User: What surface does this 73-residue minibinder cover on its target, a RidA family protein from an unclassified Streptomyces?

Target: MTEKITRLNPEQLHATPGYHHITVVEAGRTAYLAGQCPLDRNGDLVGPGSLETQVDQVVANALTALAAANAQPQHVVRSVIYVRSDERDVLGAAWHRLTDSALGPAFTTASTLLGVSQLGFAGQLVELDLTVALPD

Starting binder: NNDNEGLSEEEQNERAIEQFIKAMTKRLAEILEAAAEGEGEEAEKQFEESLDILMLNATAFMAIMEAALAQQQ

Backbone model:
């Protein structure tokens, strides 16, 4: 059977910590998830001041969105991770917590990790942008 | 050839379940360790918040698996 999602790391590019430089997706339906934020169902921030708690809430929200889209973490073909920080160690902590989570397979395809000065909700420390190749 | 290390859909599902179990086990252990170290109202609030989020993760993953099974009929 032909693979729907192919992951490639050319030898000419640097080694990656779990993600792949290239993700190739066969034709099919694509879901674009809105940025997942560390808010509960009422729109209230969960875990003020706590990156760890906010990552956990964002993971829960992303899994909920995937379920609603009839998709699984391994169907994520592109992820962008925004962390409100100018410290590399903080970005690394967010990355590791995400990759160690139930959403971990989502971070084996094309991925971008960025530190930013601000995010859209008050007190927000992390946001996750996911693109999904839906199973048929 | 563009799928050097492609896994079958079944193999991918098995790995996703394994990752879920590993993640939930690790997170539960962390929550219990933090609870053993803390006392008072703030520690109780943190413990309950952490458990609530753990349960959200579990509920969402179960929904993912249920939807996947419904798609296979």
């Amino acid at each position: 059977m032909t693979e729907k999602i192919t992951r490639l790391n050319p030898e000419q590019l640097h080694a990656t910590p779990g993600y792949h430089h290239i993700t190739v997706v066969e034709a099919g339906r694509t879901a674009y998830l809105a940025g997942q934020c560390p808010l509960d169902r009422n729109g209230d921030l969960v875990g003020p001041g706590s990156l760890e708690t906010q990552v956990d809430q964002v993971v829960a929200n992303a899994l909920t969105a995937l379920a609603a889209a009839n998709a699984q973490p391994q169907h994520v073909v592109r992820s962008v991770i925004y962390v409100r920080s100018d410290e590399r160690d903080v970005l690394g902590a967010a990355w590791h917590r995400l990759t160690d989570s139930a959403l971990g397979p989502a971070f084996t395809t094309a991925s971008t990790l960025l530190g930013v000065s601000q995010l859209g909700f008050a007190g927000q420390l992390v946001e996750l942008d996911l693109t999904v190749a839906l199973p048929d | 050839n563009n799928d050097n290390e492609g896994l079958s859909e079944e193999e991918q599902n098995e790995r996703a379940i394994e990752q879920f179990i590993k993640a939930m086990t690790k997170r539960l252990a962390e929550i219990l360790e933090a609870a053993a170290e803390g006392e008072g109202e703030e520690a109780e609030k943190q413990f309950e918040e952490s458990l609530d989020i753990l349960m959200l993760n579990a509920t969402a993953f179960m929904a993912i698996m249920e939807a996947a099974l419904a798609q296979q009929q």

Advisor: Its two helices lie across target helices and loops, from charged Asp56, Arg97 and Asp100, over nonpolar Ala60 and Leu63, to polar Asn70, Gln72 and Gln74. All structures and outcomes here are a model's predictions, plausible but not measured.

User: The first candidate has the binder mutations p.Asn4Tyr and p.Gln19His. Asn4 has no steady contact; Gln19 meets target Thr99, Ser101 and Pro105. Would it outcompete the starting design?

Advisor: Plausibly yes, and it becomes the current lead. Tyr4 rests against target Gln74 and Pro105, while His19 keeps a hydrogen bond to Ser101's backbone and touches Ala102 and Pro105. Rings suit proline's nonpolar face, though neither mutation can be credited alone.

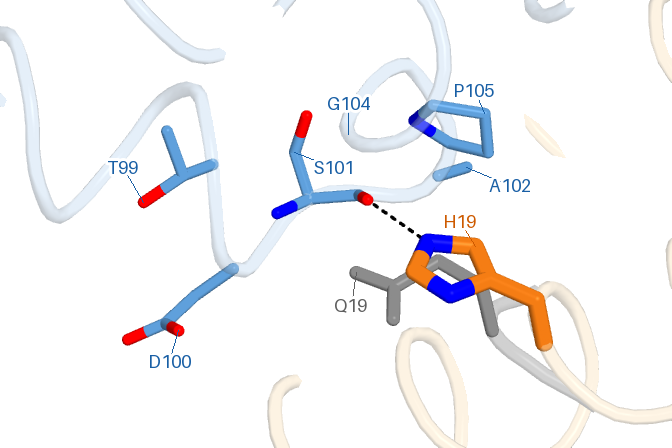
Binder p.Gln19His near target Ser101 and Pro105, with the old side chain gray, the new orange and target residues blue. In every panel, a dashed line is a polar contact in that particular model; a bond that most other predictions lack is treated as absent in the text.

User: What's the verdict on p.Tyr4Gly, p.His19Lys, p.Asn57Glu and p.Gln71Ala? Besides both rings, these replace Asn57, on target Ala60 and Leu63, and Gln71, which grazes Asn70 and Pro135.

Advisor: Unfavorable: weaker predicted binding. Gly4 loses the ring's contacts, and Glu57 brings negative charge near target Asp56. Either could hurt.

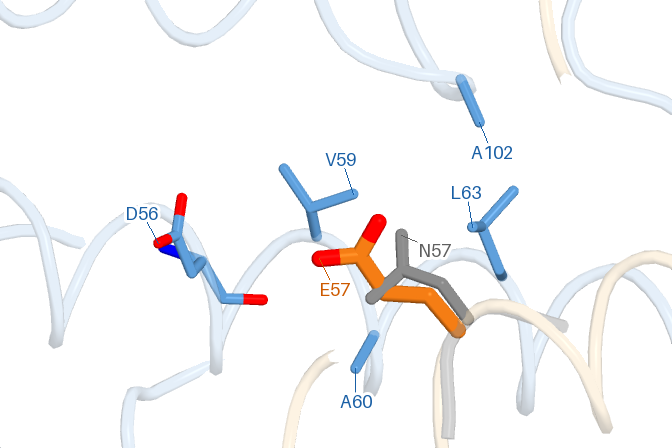
Binder p.Asn57Glu near target Asp56, Ala60 and Leu63.

User: Which way do p.Glu5Asp, p.Phe20Leu and p.Ala23Pro shift affinity? The old residues touch target Arg7, Ala102 and Ser101, respectively.

Advisor: Sharply downward in the prediction, with no reliable placement of the binder. Proline may disrupt the first helix, but there are no contacts to confirm that.

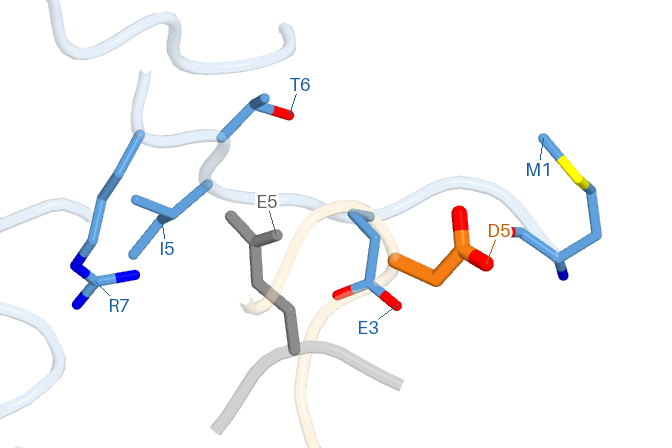
Binder p.Glu5Asp, overlaid on the earlier pose, near target Glu3 and Arg7.

User: How do p.Ala16Thr, p.Ala67Gln and p.Gln71Arg affect recognition? The old residues only brush the target around Asn70, Gln72, Gln74 and Pro135.

Advisor: Predicted recognition improves, making this the current lead. Thr16 hydrogen-bonds to target Gln74, Gln67 to the backbone of target Ala67, and Arg71 to Asn70 and Gln72. Together they probably satisfy an underused polar patch.

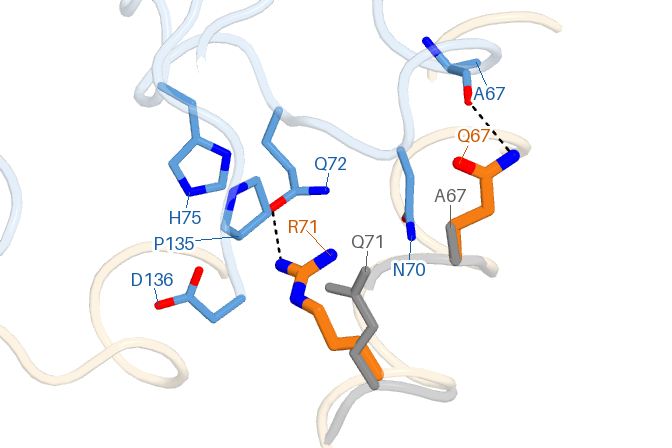
Binder p.Gln71Arg and p.Ala67Gln near target Ala67, Asn70 and Gln72.

User: Would p.Tyr4Gly, p.His19Gln, p.Asn57Glu and p.Gln67Ala beat the current lead? The rings flank target Pro105, Asn57 touches Ala60 and Leu63, and Gln67 holds its backbone bond.

Advisor: No, it would plausibly lose. Gln19 bonds to the target backbone from Thr99 to Ser101, but the Tyr4 packing and Gln67 bond vanish, perhaps outweighing that.

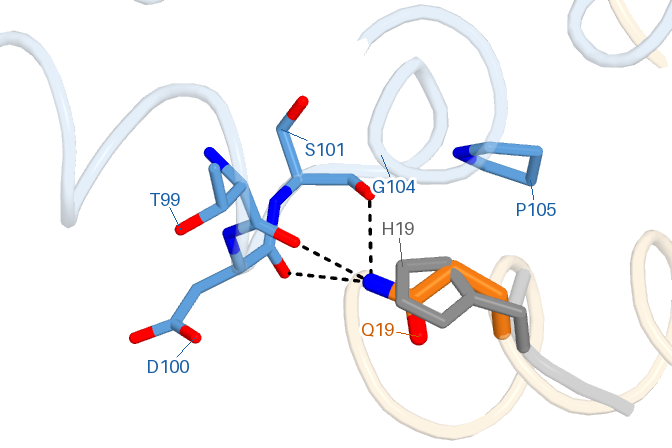
Binder p.His19Gln near target Thr99, Ser101 and Pro105.

User: What's the verdict on p.Leu56Gln, p.Ile64Ser and p.Leu69Glu? Leu56 skims target Gln57 and Ala60, Ile64 nestles among Leu63, Leu66, Ala67, Gln72 and Pro73, and Leu69 has no steady partner.

Advisor: Indifferent: no real change is predicted, so the lead stays. Gln56 bonds to target Gln57, and Ser64 to Gln72 and Ala71's backbone. These hydrogen bonds may offset the lost packing.

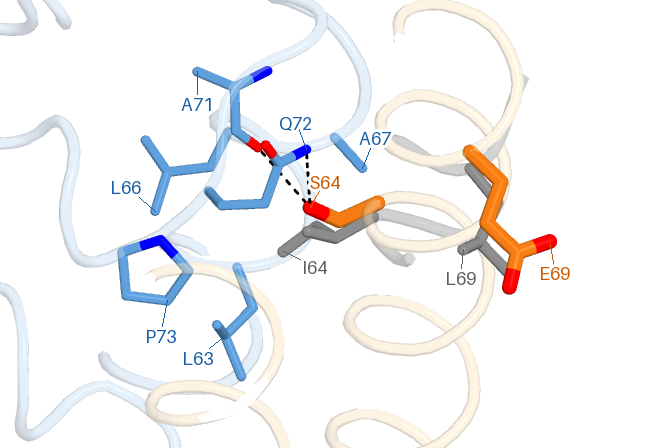
Binder p.Ile64Ser and p.Leu69Glu, with target Leu63, Ala71 and Gln72.

User: Which way does affinity go with p.Glu5Leu and p.Leu7Phe? Glu5 forms a salt bridge and backbone bond with target Arg7, near like-charged Glu3, which Leu7 grazes.

Advisor: Likely downward in the model. Leu5 touches only target Glu3, and Phe7 gains nothing. Greasy side chains may suit this charged area poorly.

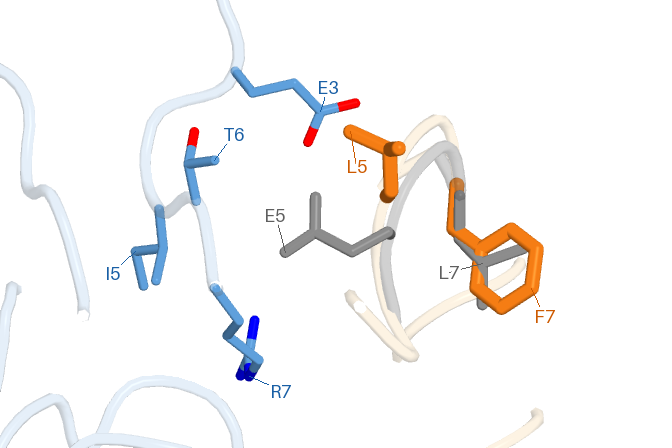
Binder p.Glu5Leu and p.Leu7Phe near target Glu3 and Arg7.

User: What happens to recognition with p.Ile53Glu and p.Ile64Ala? Ile53 lies against target Asp56, and Ile64 spans Leu63 to Pro73.

Advisor: It is predicted to suffer greatly. Glu53 sets like charge beside target Asp56, while Ala64 touches only Ala67, without serine's compensating bonds. Both could contribute.

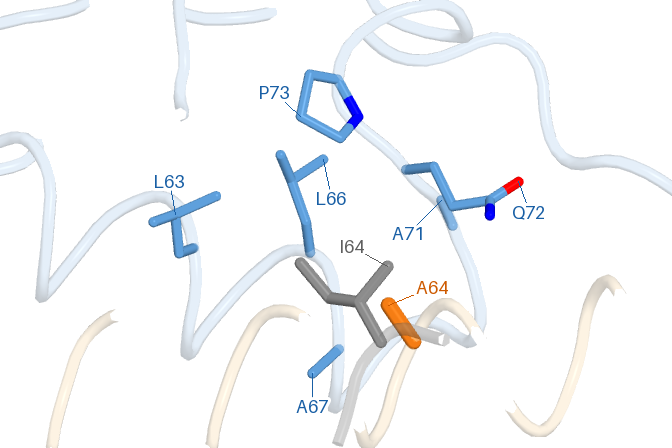
Binder p.Ile64Ala near target Leu63, Ala67 and Pro73.

User: Would p.Glu5Ala, p.Lys26Ala and p.Glu30Asp outcompete the lead? Glu5 pairs with target Arg7 and Lys26 with Asp100, while Glu30 barely reaches Arg97.

Advisor: Plausibly not; they look evenly matched, and the lead stays. Both salt bridges disappear, so they seem dispensable. Losing the Arg7 contact therefore hardly explains the earlier Leu5 result.

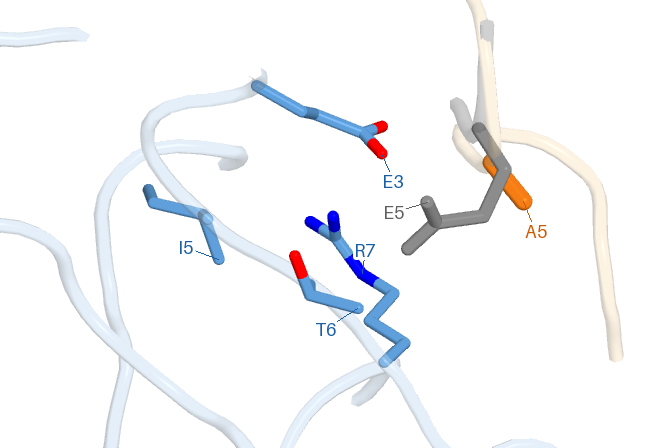
Binder p.Glu5Ala near target Glu3 and Arg7.

User: What's the verdict on p.Asn13Ser, p.Glu49Tyr, p.Phe61Tyr and p.Arg71Tyr? In order, the old residues bond to target Gln74, touch Thr53, graze Ala102, and bond to Asn70 and Gln72.

Advisor: Strongly unfavorable: much weaker predicted binding. Ser13 switches to target Gln72, Tyr49 adds Val46 and Gly47, Tyr61 has no steady contact, and Tyr71 turns to Asp136. Losing arginine's bonds is one possible cause.

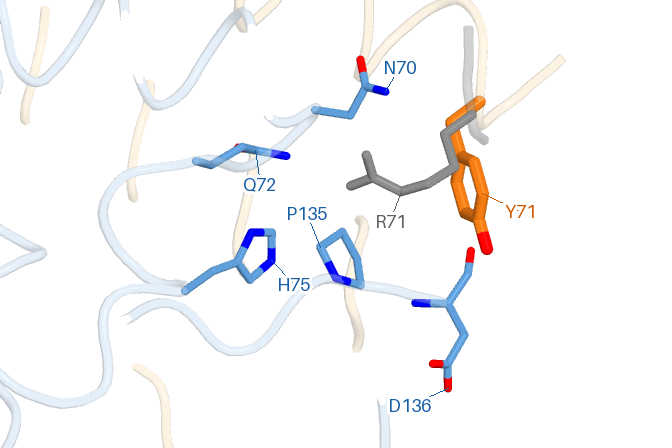
Binder p.Arg71Tyr near target Asn70, Gln72 and Asp136.

User: Which way do p.Glu5Asn, p.Leu56Gln, p.Asn57Thr and p.Ile64Ser move affinity? Glu5 holds target Arg7, Leu56 skims Gln57, Asn57 touches Ala60 and Leu63, and Ile64 spans Leu63 to Pro73.

Advisor: Upward, the model suggests, and this becomes the current lead. Asn5 keeps the bond to target Arg7's backbone without like charge near Glu3. Gln56 and Ser64 form their earlier bonds, while Thr57 makes only light contact. Since Gln56 and Ser64 appeared in an evenly matched candidate, Asn5 or Thr57 may matter, but neither is isolated.

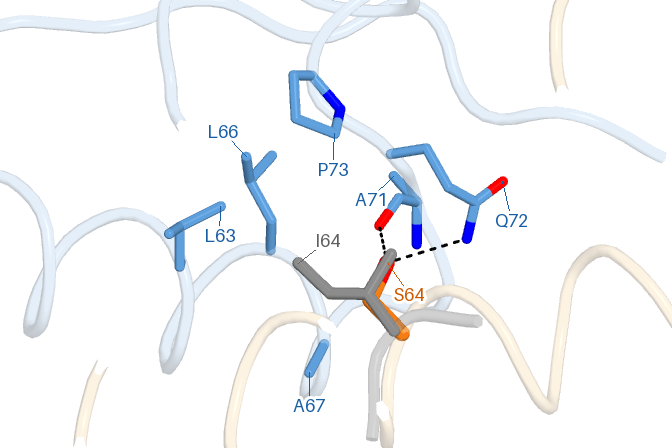
Binder p.Ile64Ser near target Ala67, Ala71 and Gln72.

User: How does recognition respond to p.Asp3Ile, p.Gln12Asn and p.Gln67Trp? Asp3 touches target His20, Gln12 brushes Gln74, and Gln67 bonds to target Ala67's backbone.

Advisor: It suffers in the prediction. Ile3 loses target His20. Trp67 covers Asn70 and Pro135 but lacks the backbone bond, and Ser64 loses bonds too, suggesting bulk disturbs this polar network.

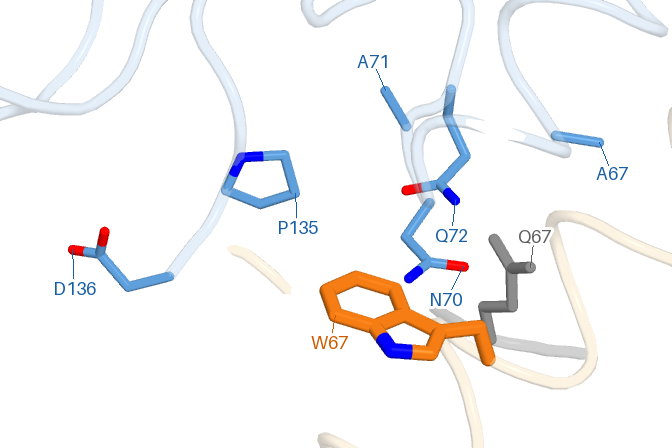
Binder p.Gln67Trp near target Ala67, Asn70 and Pro135.

User: Would p.Asn5Leu, p.Ile53His and p.Thr57Tyr beat the lead? Asn5 bonds to target Arg7, Ile53 meets Asp56 and Gln57, and Thr57 skims the surface around Ala60.

Advisor: No, it would plausibly lose heavily, and no dependable pose emerges. Two rings might crowd the target helix, though no contacts are available to show it.

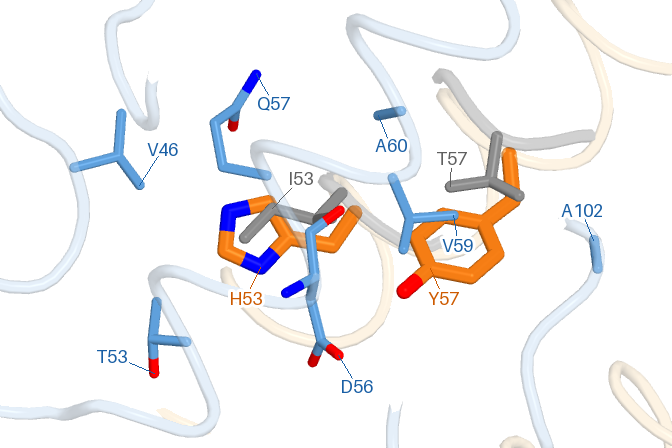
Binder p.Thr57Tyr and p.Ile53His, with target Asp56, Gln57 and Ala60.

User: What's the verdict on p.Asp3Glu, p.Glu49Met, p.Ser64Asn and p.Arg71Leu? These replace contacts with target His20, Thr53, Ala71 and Gln72, and Asn70, Gln72 and Pro135, respectively.

Advisor: Unfavorable: binding is predicted to weaken. Met49 adds target Val46 and Asn64 keeps most of serine's bonds, but Glu3 and Leu71 lose steady contact, and Gln67 lets go. A thinner polar network may be responsible.

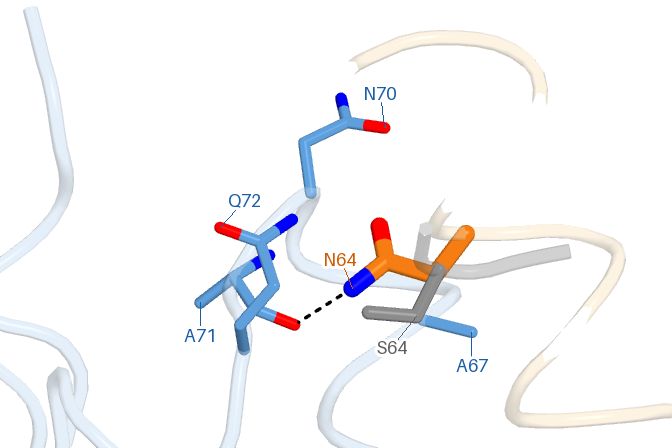
Binder p.Ser64Asn near target Ala71 and Gln72.

User: Which way do p.Tyr4Ser, p.Arg27Asn and p.Arg71His shift affinity? Tyr4 lies on target Arg7, Gln74 and Pro105, Arg27 pairs with Asp56, and Arg71 bonds to Asn70 and Gln72.

Advisor: Downward, as modelled. Ser4 retains only target Arg7, Asn27 loses the salt bridge, and His71 has no steady partner. The shorter side chains probably lack the reach.

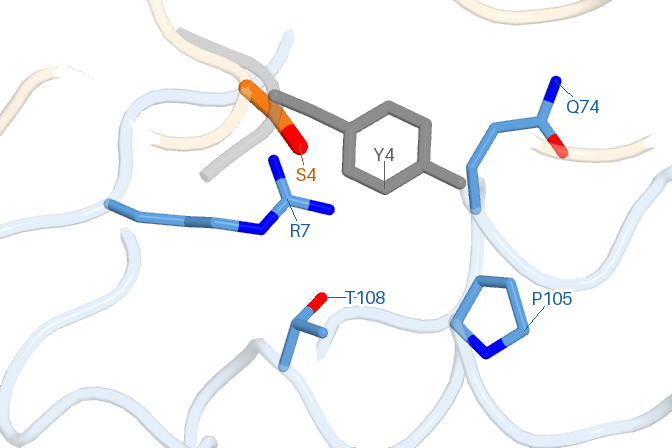
Binder p.Tyr4Ser near target Arg7, Gln74 and Pro105.

User: How is recognition affected by p.Asp3His, p.Ala23Ser and p.Thr57Asp? Asp3 touches target His20, Ala23 touches Ser101, and Thr57 skims Asp56, Ala60 and Leu63.

Advisor: Predicted recognition suffers. Ser23 gains a bond to target Ala102's backbone, but His3 loses His20, and Asp57 puts charge against nonpolar Ala60 and Leu63, which may be costly.

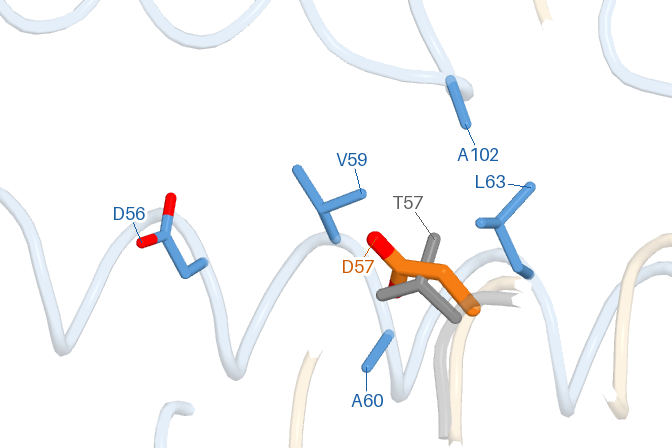
Binder p.Thr57Asp near target Asp56, Ala60 and Leu63.

User: Which design is best overall, and what does this target want?

Advisor: The best carries p.Asn4Tyr, p.Glu5Asn, p.Ala16Thr, p.Gln19His, p.Leu56Gln, p.Asn57Thr, p.Ile64Ser, p.Ala67Gln and p.Gln71Arg. It is predicted to bind far better than the start, with a confidently modelled interface.

Final binder: NNDYNGLSEEEQNERTIEHFIKAMTKRLAEILEAAAEGEGEEAEKQFEESLDILMQTATAFMASMEQALARQQ

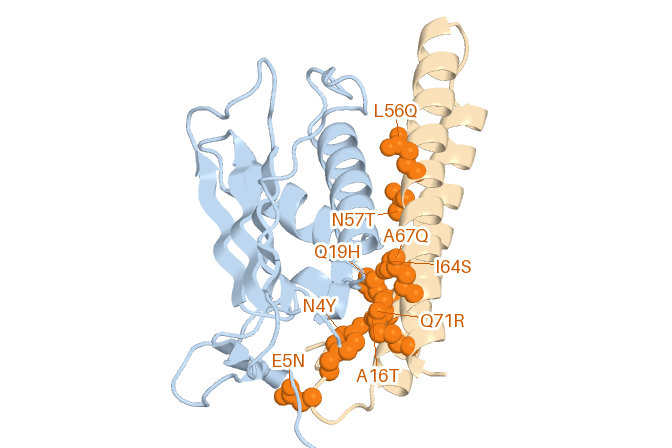
The final complex, with the target pale blue, the binder pale orange and side chains differing from the start as orange spheres.

The predictions favor rings at binder positions 4 and 19 around target Pro105, and hydrogen-bonding Thr16, Gln67 and Arg71 along the target stretch from Ala67 to Gln74. Binder position 64 accepts either isoleucine's packing or serine's bonds. They also favor keeping binder Asp3 by target His20, Arg27 and Ile53 by Asp56, and a small neutral residue at 57, while the Lys26 salt bridge looks optional.

Since mutations come in groups, the warnings are inferences: in the binder, avoid acids or rings at 53 and 57, proline at 23, leucine at 5, alanine at 64, bulk at 67, and replacing Tyr4 or Arg71.